# Fitting a nanobody to bacterial holo-[acyl-carrier-protein] synthase

How does a binder grip a surface where charged and oily side chains lie side by side? The largely helical site on bacterial holo-[acyl-carrier-protein] synthase mixes lysine, glutamate and asparagine with leucine, isoleucine and proline. Covering nonpolar groups is generally favorable, but taking water away from polar ones has a cost unless they find new partners.

Target sequence: MIFGVGIDLVEIGRIETILKKWEEKFLCRIYSAEEIRYCNQRARPAVHFAARFAVKEAFLKAIGLGMGGGVRFRDIETIHDERGKPVLKLAGGASSFLEAHEIRAVHLTISHTNAHATAIVILER

Starting nanobody: QLQLVESGGGLVQAGGSMRLSCAASRNTFNYIMGWHRQAPGKQRELVAKIGVFRTDYADSVKGRFTISRDNTKNTVYLQMNSLKVEDTAVYYCAAKELLGGQPYWGQGTQVTVSS

In silico complex, binder last:
């Protein structure tokens, strides 16, 4: 049974502007060490930062915006499975939310163009 | 453990140029890399720092110094032009983790600018 669905669309240029202005201050608040390492190794790091930002926003929309208190962006980490597929790793308040609502599965997909990144998150009970 | 090794220091005449190099023992994608300097009797001060998206310079070196990095060689450079006697100091390479912690430091390299 679908508990929630979230989608987010992020302008890559906006993320790049923030990174050029704030860099480490923005990164430290939003991303995990592993997310930063992965993104900085890519040819266009801002694309991948924007995608992960979209994932975090999509997750928060999937749980309900009013229920996002106590869930930090760094708690919602994008990693890759053995096949290289992006998947969510959840910690802290995000993990507690899933346990409290008996969420059994979390689905993620990501796509981007030259200008935008998008993510869909689906939560199943 | 991240290790940093500076090279390229020495004696240079005022108005001259010098390039410092800092070799890191592994990739530094999770670090802001930088150069600091300490003149005799003074506190260590930031000279320049470089991330993936921005660079920053101390006001005293803007327009004269350029920081750059080559991630394929895990190396950071400081190009110093129009050197002044006031630039005389021990120059230290630094790596500061993006998620906190204390910076890693190199051993330092002496730069001496003679009039």

All structures and outcomes here come from computation, not from binding measurements. Residues are numbered sequentially along each chain, without an antibody numbering scheme. Each mutant is made from, and compared with, the best design so far, called the incumbent.

## 1. V52L

Binder Val52, in CDR2, rests against target Asn40 and Pro45, and its backbone hydrogen-bonds to target Glu23. What happens when it becomes leucine?

Prediction: Predicted binding is much weaker, and the starting design remains the incumbent. The mutant has no reliably modelled position on the target. Leucine may be too large for the space that valine occupies.

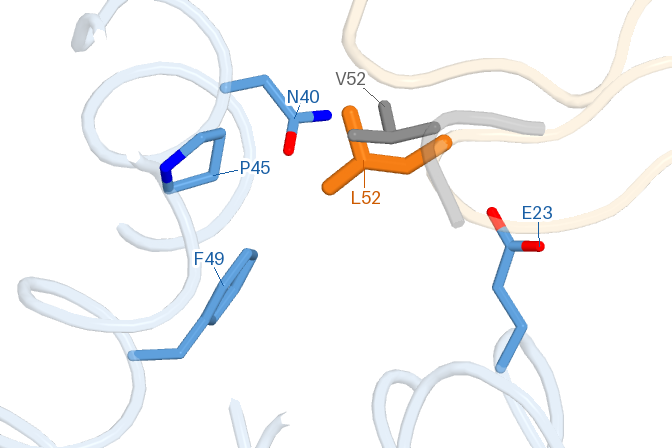
V52L beside target Glu23, Asn40, Pro45 and Phe49, with the old side chain gray, the new one orange and target residues blue. Dashes in these pictures mark polar contacts in a single prediction; the text counts only contacts that most of the models share.

## 2. G51F

Binder Gly51, also in CDR2, only grazes target Glu23. How does phenylalanine fare in its place?

Prediction: The mutant comes out behind in the prediction and is dropped. Its placement is uncertain, but the loop may lack room for a ring here, or may depend on backbone angles that glycine adopts easily.

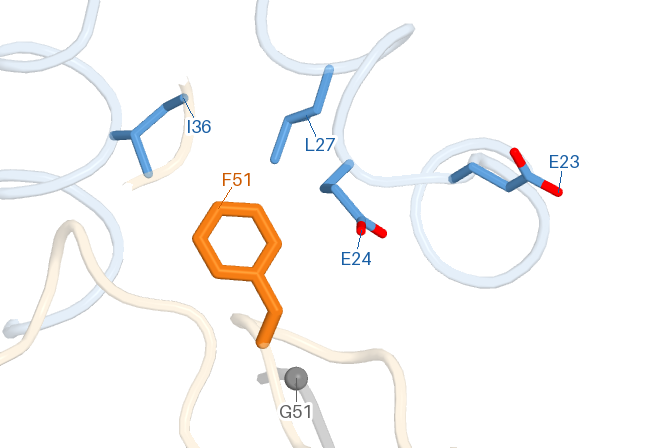
G51F with target Glu23, Glu24, Leu27 and Ile36.

## 3. R54Y

Binder Arg54, in CDR2, hydrogen-bonds to the backbone of target Lys20 and Lys21 and lies against both. It also touches target Glu23, bonding to it through its own backbone. What does tyrosine do here?

Prediction: Predicted binding is weaker, so arginine stays. No dependable complex emerges. A rigid ring with one hydroxyl probably cannot replace the several hydrogen-bond donors at arginine's flexible tip.

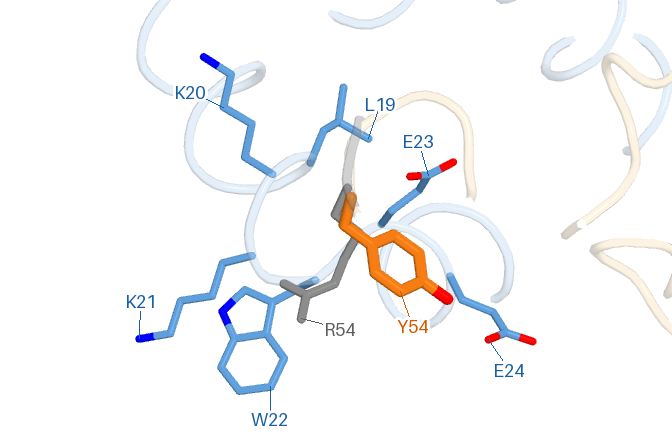
R54Y with the target stretch from Leu19 to Glu24.

## 4. F29A

In CDR1, binder Phe29 leans on target Asn40 and Gln41, with a backbone hydrogen bond to Asn40. What follows from trimming it to alanine?

Prediction: Alanine falls behind in the prediction and is not kept. The binding geometry is left unresolved, but the loss suggests that the ring supplies useful packing, even against polar residues.

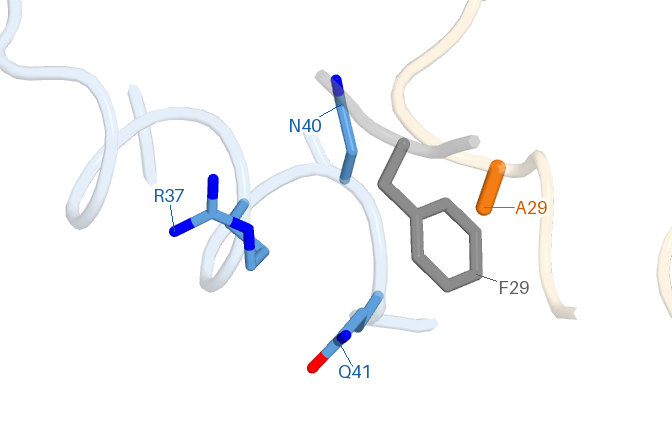
F29A with target Arg37, Asn40 and Gln41.

## 5. F53W

Binder Phe53, in CDR2, nestles among target Leu19, Lys20, Glu23, Pro45, Ala46 and Phe49, and its backbone bonds to Glu23. How does tryptophan compare?

Prediction: The two are about level in the prediction, and Phe53 stays. Tryptophan keeps those contacts and also reaches target Glu16.

Elsewhere, binder Asn30 gains a hydrogen bond to target Asn40 but loses one to the target Arg37 backbone. Binder Phe29 loses its bond to target Asn40, and binder Arg54 its packing against target Lys20. The gains and losses plausibly cancel.

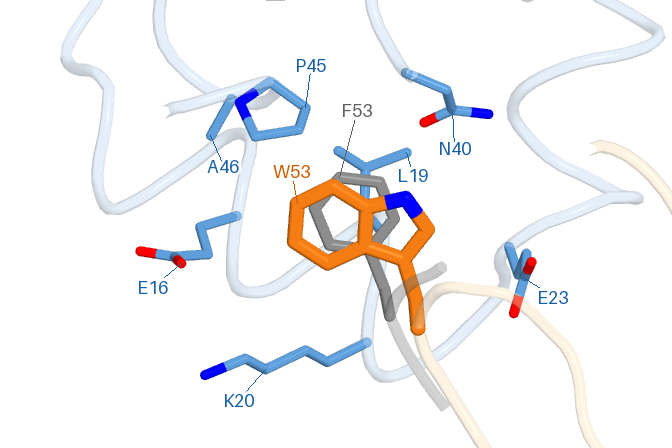
F53W with target Glu16, Leu19, Lys20, Glu23, Asn40, Pro45 and Ala46.

## 6. V52I

Isoleucine keeps valine's branch near the backbone and adds one carbon. How does it do in place of binder Val52, which contacts target Glu23, Asn40 and Pro45?

Prediction: This mutant comes out far behind in the prediction, with no trustworthy bound arrangement, and is discarded. Since leucine fared similarly, size seems a likelier cause than the position of the branch.

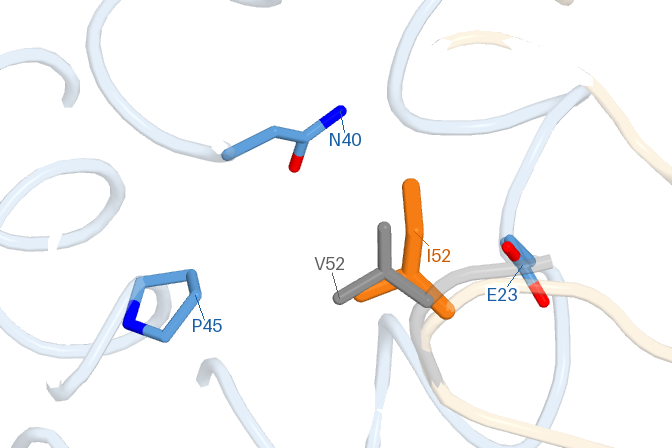
V52I with target Glu23, Asn40 and Pro45.

## 7. R54E

Binder Arg54 touches target Lys20, Lys21 and Glu23 and bonds to the backbones of both lysines. What is the effect of reversing its charge with glutamate?

Prediction: Predicted binding is much weaker, and the incumbent stands. The mutant cannot be placed with confidence. Glutamate might attract lysines, but its carboxylate cannot donate hydrogen bonds to backbone carbonyls, and it may repel target Glu23.

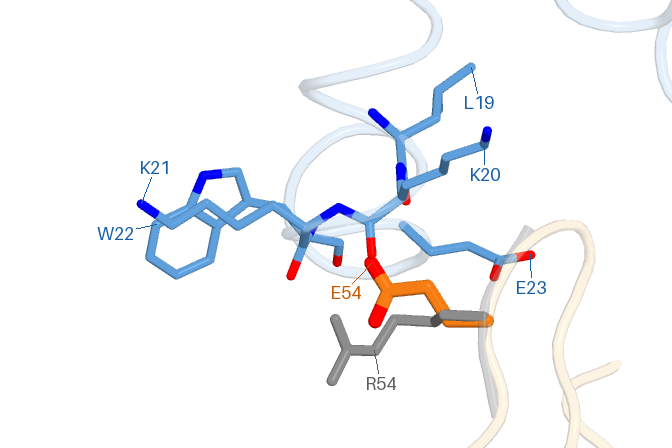
R54E, laid onto the earlier design's pose, with target Leu19 through Glu23.

## 8. F53N

The ring of binder Phe53 meets target Leu19, Pro45, Ala46 and Phe49, along with Lys20 and Glu23. What if asparagine takes its place?

Prediction: Asparagine lands far behind in the prediction and is set aside. Although no reliable structure results, a small amide probably leaves bare the nonpolar surface that either phenylalanine or tryptophan can cover.

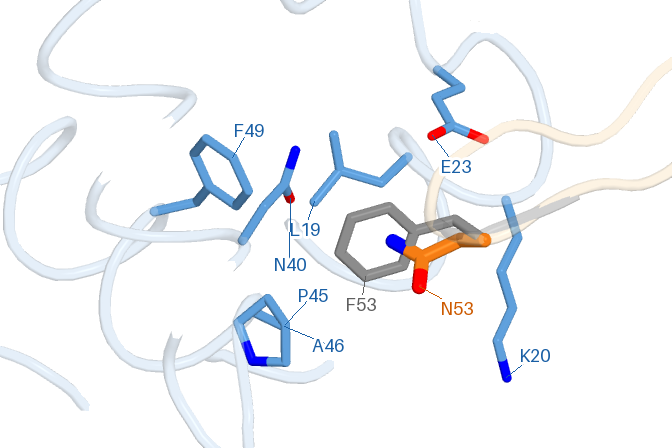
F53N, laid onto the earlier design's pose, with target Leu19, Lys20, Glu23, Asn40, Pro45, Ala46 and Phe49.

## 9. V52T

Binder Val52 sits against target Asn40 and Pro45, its backbone bonded to Glu23. What happens when threonine exchanges one of its methyl groups for a hydroxyl?

Prediction: Predicted binding is much stronger, and this mutant becomes the incumbent. Thr52 retains valine's contacts and adds a hydrogen bond to target Asn40, while binder Leu99 picks up contact with target Ser32. Threonine likely suits the site by giving the amide a polar partner without the bulk of leucine or isoleucine.

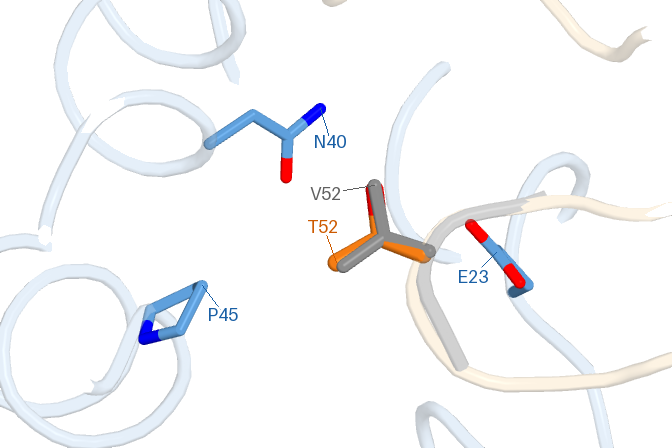
V52T with target Glu23, Asn40 and Pro45.

## 10. N27Q

Binder Asn27, in CDR1, makes only glancing contact with target Arg37. Does lengthening it to glutamine matter?

Prediction: Predicted binding is essentially unchanged, so Asn27 stays. Glutamine brushes target Gln41 instead, and neither amide seems engaged enough to contribute much.

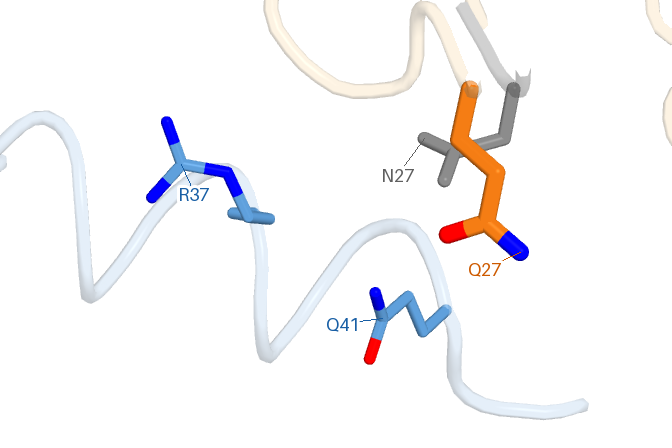
N27Q with target Arg37 and Gln41.

## 11. L98I

In CDR3, binder Leu98 lies against target Glu24 and Leu27. How does its isomer, isoleucine, compare?

Prediction: Isoleucine comes out ahead in the prediction and joins Thr52 in the incumbent. It keeps both contacts and adds target Ile36, although binder Leu99 loses touch with target Ser32. Moving the branch toward the backbone appears to fit this nonpolar patch more closely.

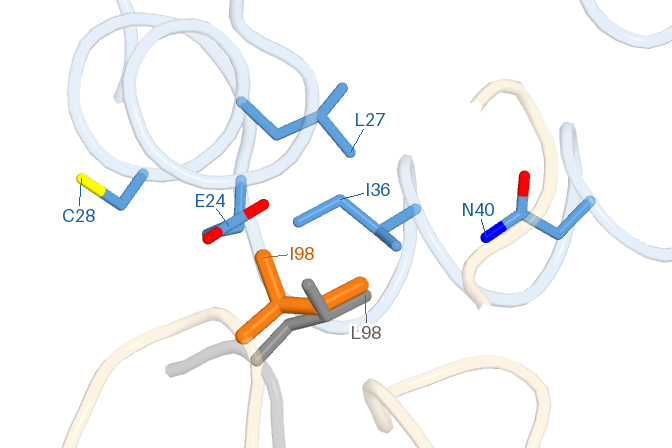
L98I with target Glu24, Leu27, Cys28, Ile36 and Asn40.

## 12. G51H

Binder Gly51 has just a faint contact with target Glu23. What does histidine, a polar ring, do at this position?

Prediction: Predicted binding is much weaker, with no convincing docked arrangement, and glycine is retained. Both a polar and a nonpolar ring have now lost ground, which points to crowding or backbone shape more than polarity.

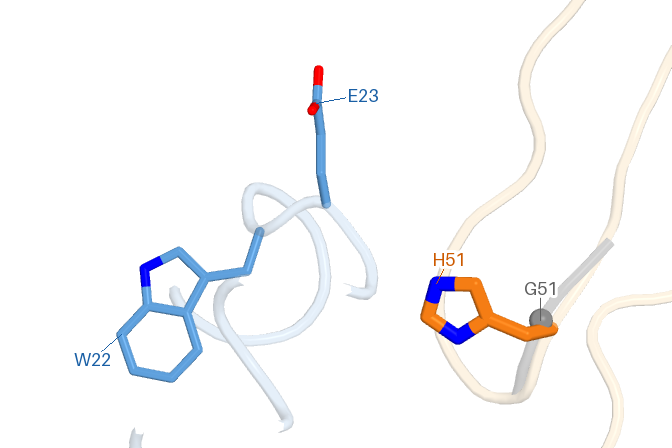
G51H with target Trp22 and Glu23.

## 13. I98A

Binder Ile98 spans target Glu24, Leu27 and Ile36. What results from shortening it to alanine?

Prediction: The mutant comes out behind in the prediction, so Ile98 stays. Alanine only skims those residues and target Cys28, and binder Asn30 loses its bond to the target Arg37 backbone. A methyl group is probably too short to fill the patch.

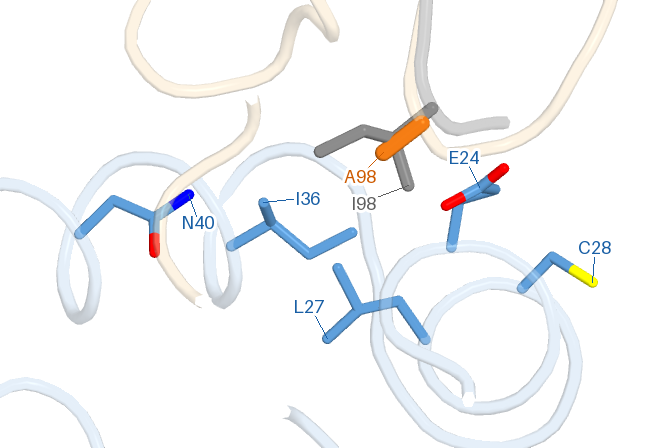
I98A with target Glu24, Leu27, Cys28, Ile36 and Asn40.

## 14. T52I

Binder Thr52 touches target Asn40 and Pro45, hydrogen-bonding to Asn40 and, through its backbone, to Glu23. How does isoleucine fare in the present incumbent?

Prediction: Predicted binding is much weaker, and threonine stays. Isoleucine preserves the packing and the backbone bond, but the hydrogen bond to Asn40 disappears. So does the incumbent's salt bridge between binder Lys49 and target Glu24. Because isoleucine also trailed valine, extra bulk probably compounds the loss of the hydroxyl.

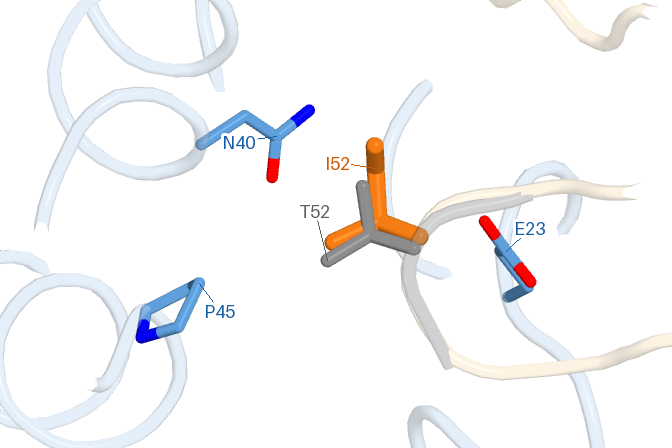
T52I with target Glu23, Asn40 and Pro45.

## 15. N30V

Binder Asn30, in CDR1, began with hydrogen bonds to the backbone of target Ala33 and Arg37, as well as packing against Arg37. What happens with valine here?

Prediction: Valine comes out ahead in the prediction and is carried forward with Thr52 and Ile98. The hydrogen bonds are gone, and Val30 presses against target Ile36 and Arg37. Those bonds may have done little to repay the cost of stripping water from asparagine, making nonpolar contact the better trade.

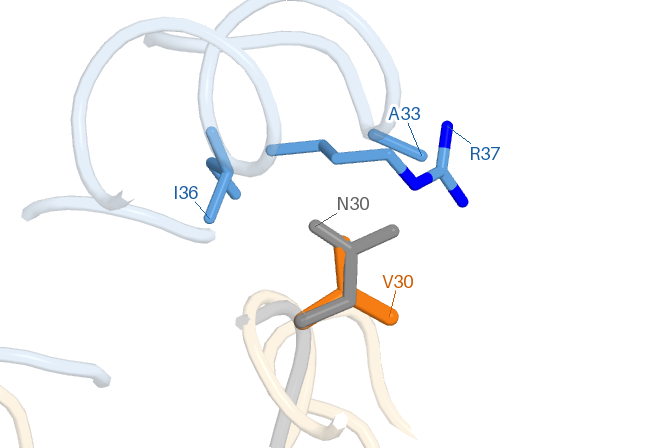
N30V with target Ala33, Ile36 and Arg37.

## 16. L99V

Binder Leu99, in CDR3, covers target Cys28, Ala33 and Ile36. What does the shorter valine change?

Prediction: The prediction is roughly a tie, and Leu99 remains. Valine keeps only the contact with target Ala33. The contacts do not explain why losing the others costs so little.

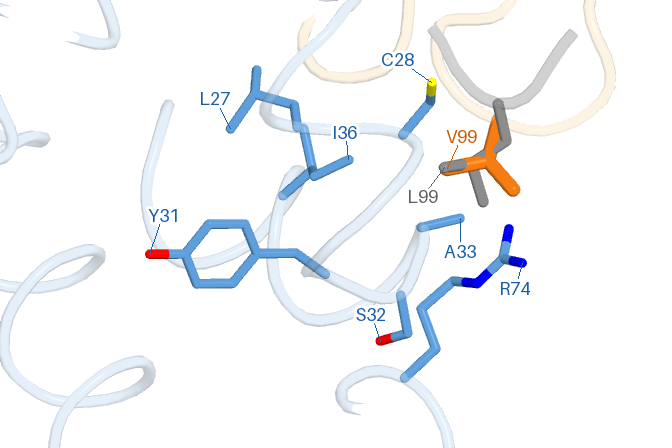
L99V with target Leu27, Cys28, Tyr31, Ser32, Ala33, Ile36 and Arg74.

## 17. Q102K

Binder Gln102, in CDR3, has no lasting contact with the target. Does a positively charged lysine make a difference?

Prediction: Predicted binding stays about the same, and the incumbent is kept. Lysine also finds no steady partner, presumably because this position lies too far from the target.

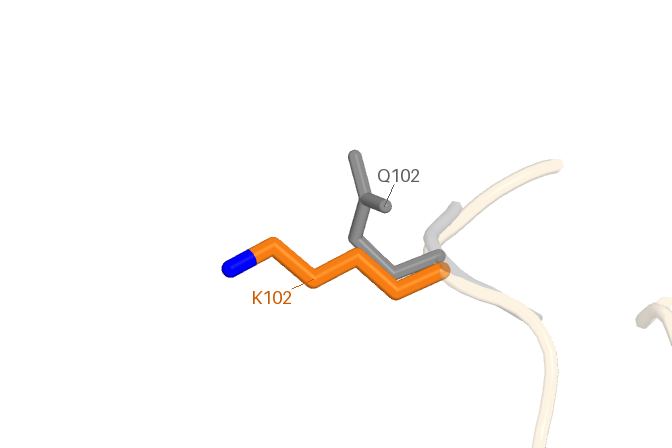
Q102K, with no target residue close enough to be drawn.

## What the predictions favor

The best design overall carries N30V, V52T and L98I. Its interface is modelled with confidence, and its predicted binding is much stronger than that of the starting nanobody.

Final nanobody: QLQLVESGGGLVQAGGSMRLSCAASRNTFVYIMGWHRQAPGKQRELVAKIGTFRTDYADSVKGRFTISRDNTKNTVYLQMNSLKVEDTAVYYCAAKEILGGQPYWGQGTQVTVSS

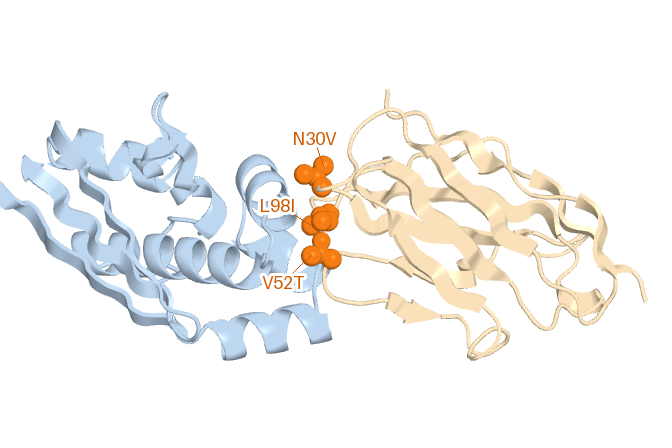
The whole final complex, with the target pale blue, the binder pale orange and the side chains that differ from the start as orange spheres.

The predictions are most sensitive to the binder's CDR2, where the backbones of residues 52 to 54 all bond to target Glu23. They favor glycine at 51 and a compact threonine at 52 to hydrogen-bond with target Asn40. Position 53 suits an aromatic ring, either phenylalanine or tryptophan, against target Leu19, Pro45, Ala46 and Phe49. Position 54 suits arginine, which reaches the backbone of target Lys20 and Lys21.

In CDR1 and CDR3, the predictions favor nonpolar packing: binder Phe29 against target Arg37, Asn40 and Gln41, binder Val30 against target Ile36 and Arg37, and binder Ile98 against target Glu24, Leu27 and Ile36. Binder Ile32 touches target Glu23 and Glu24, and binder Lys49 pairs with Glu24, though neither position is tested by mutation. Binder positions 27, 99 and 102 each tolerate the one replacement tried.

The binder changes to avoid, on these predictions, are rings at 51, leucine or isoleucine at 52, a small polar residue at 53, tyrosine or glutamate at 54, and trimming 29 or 98 to alanine.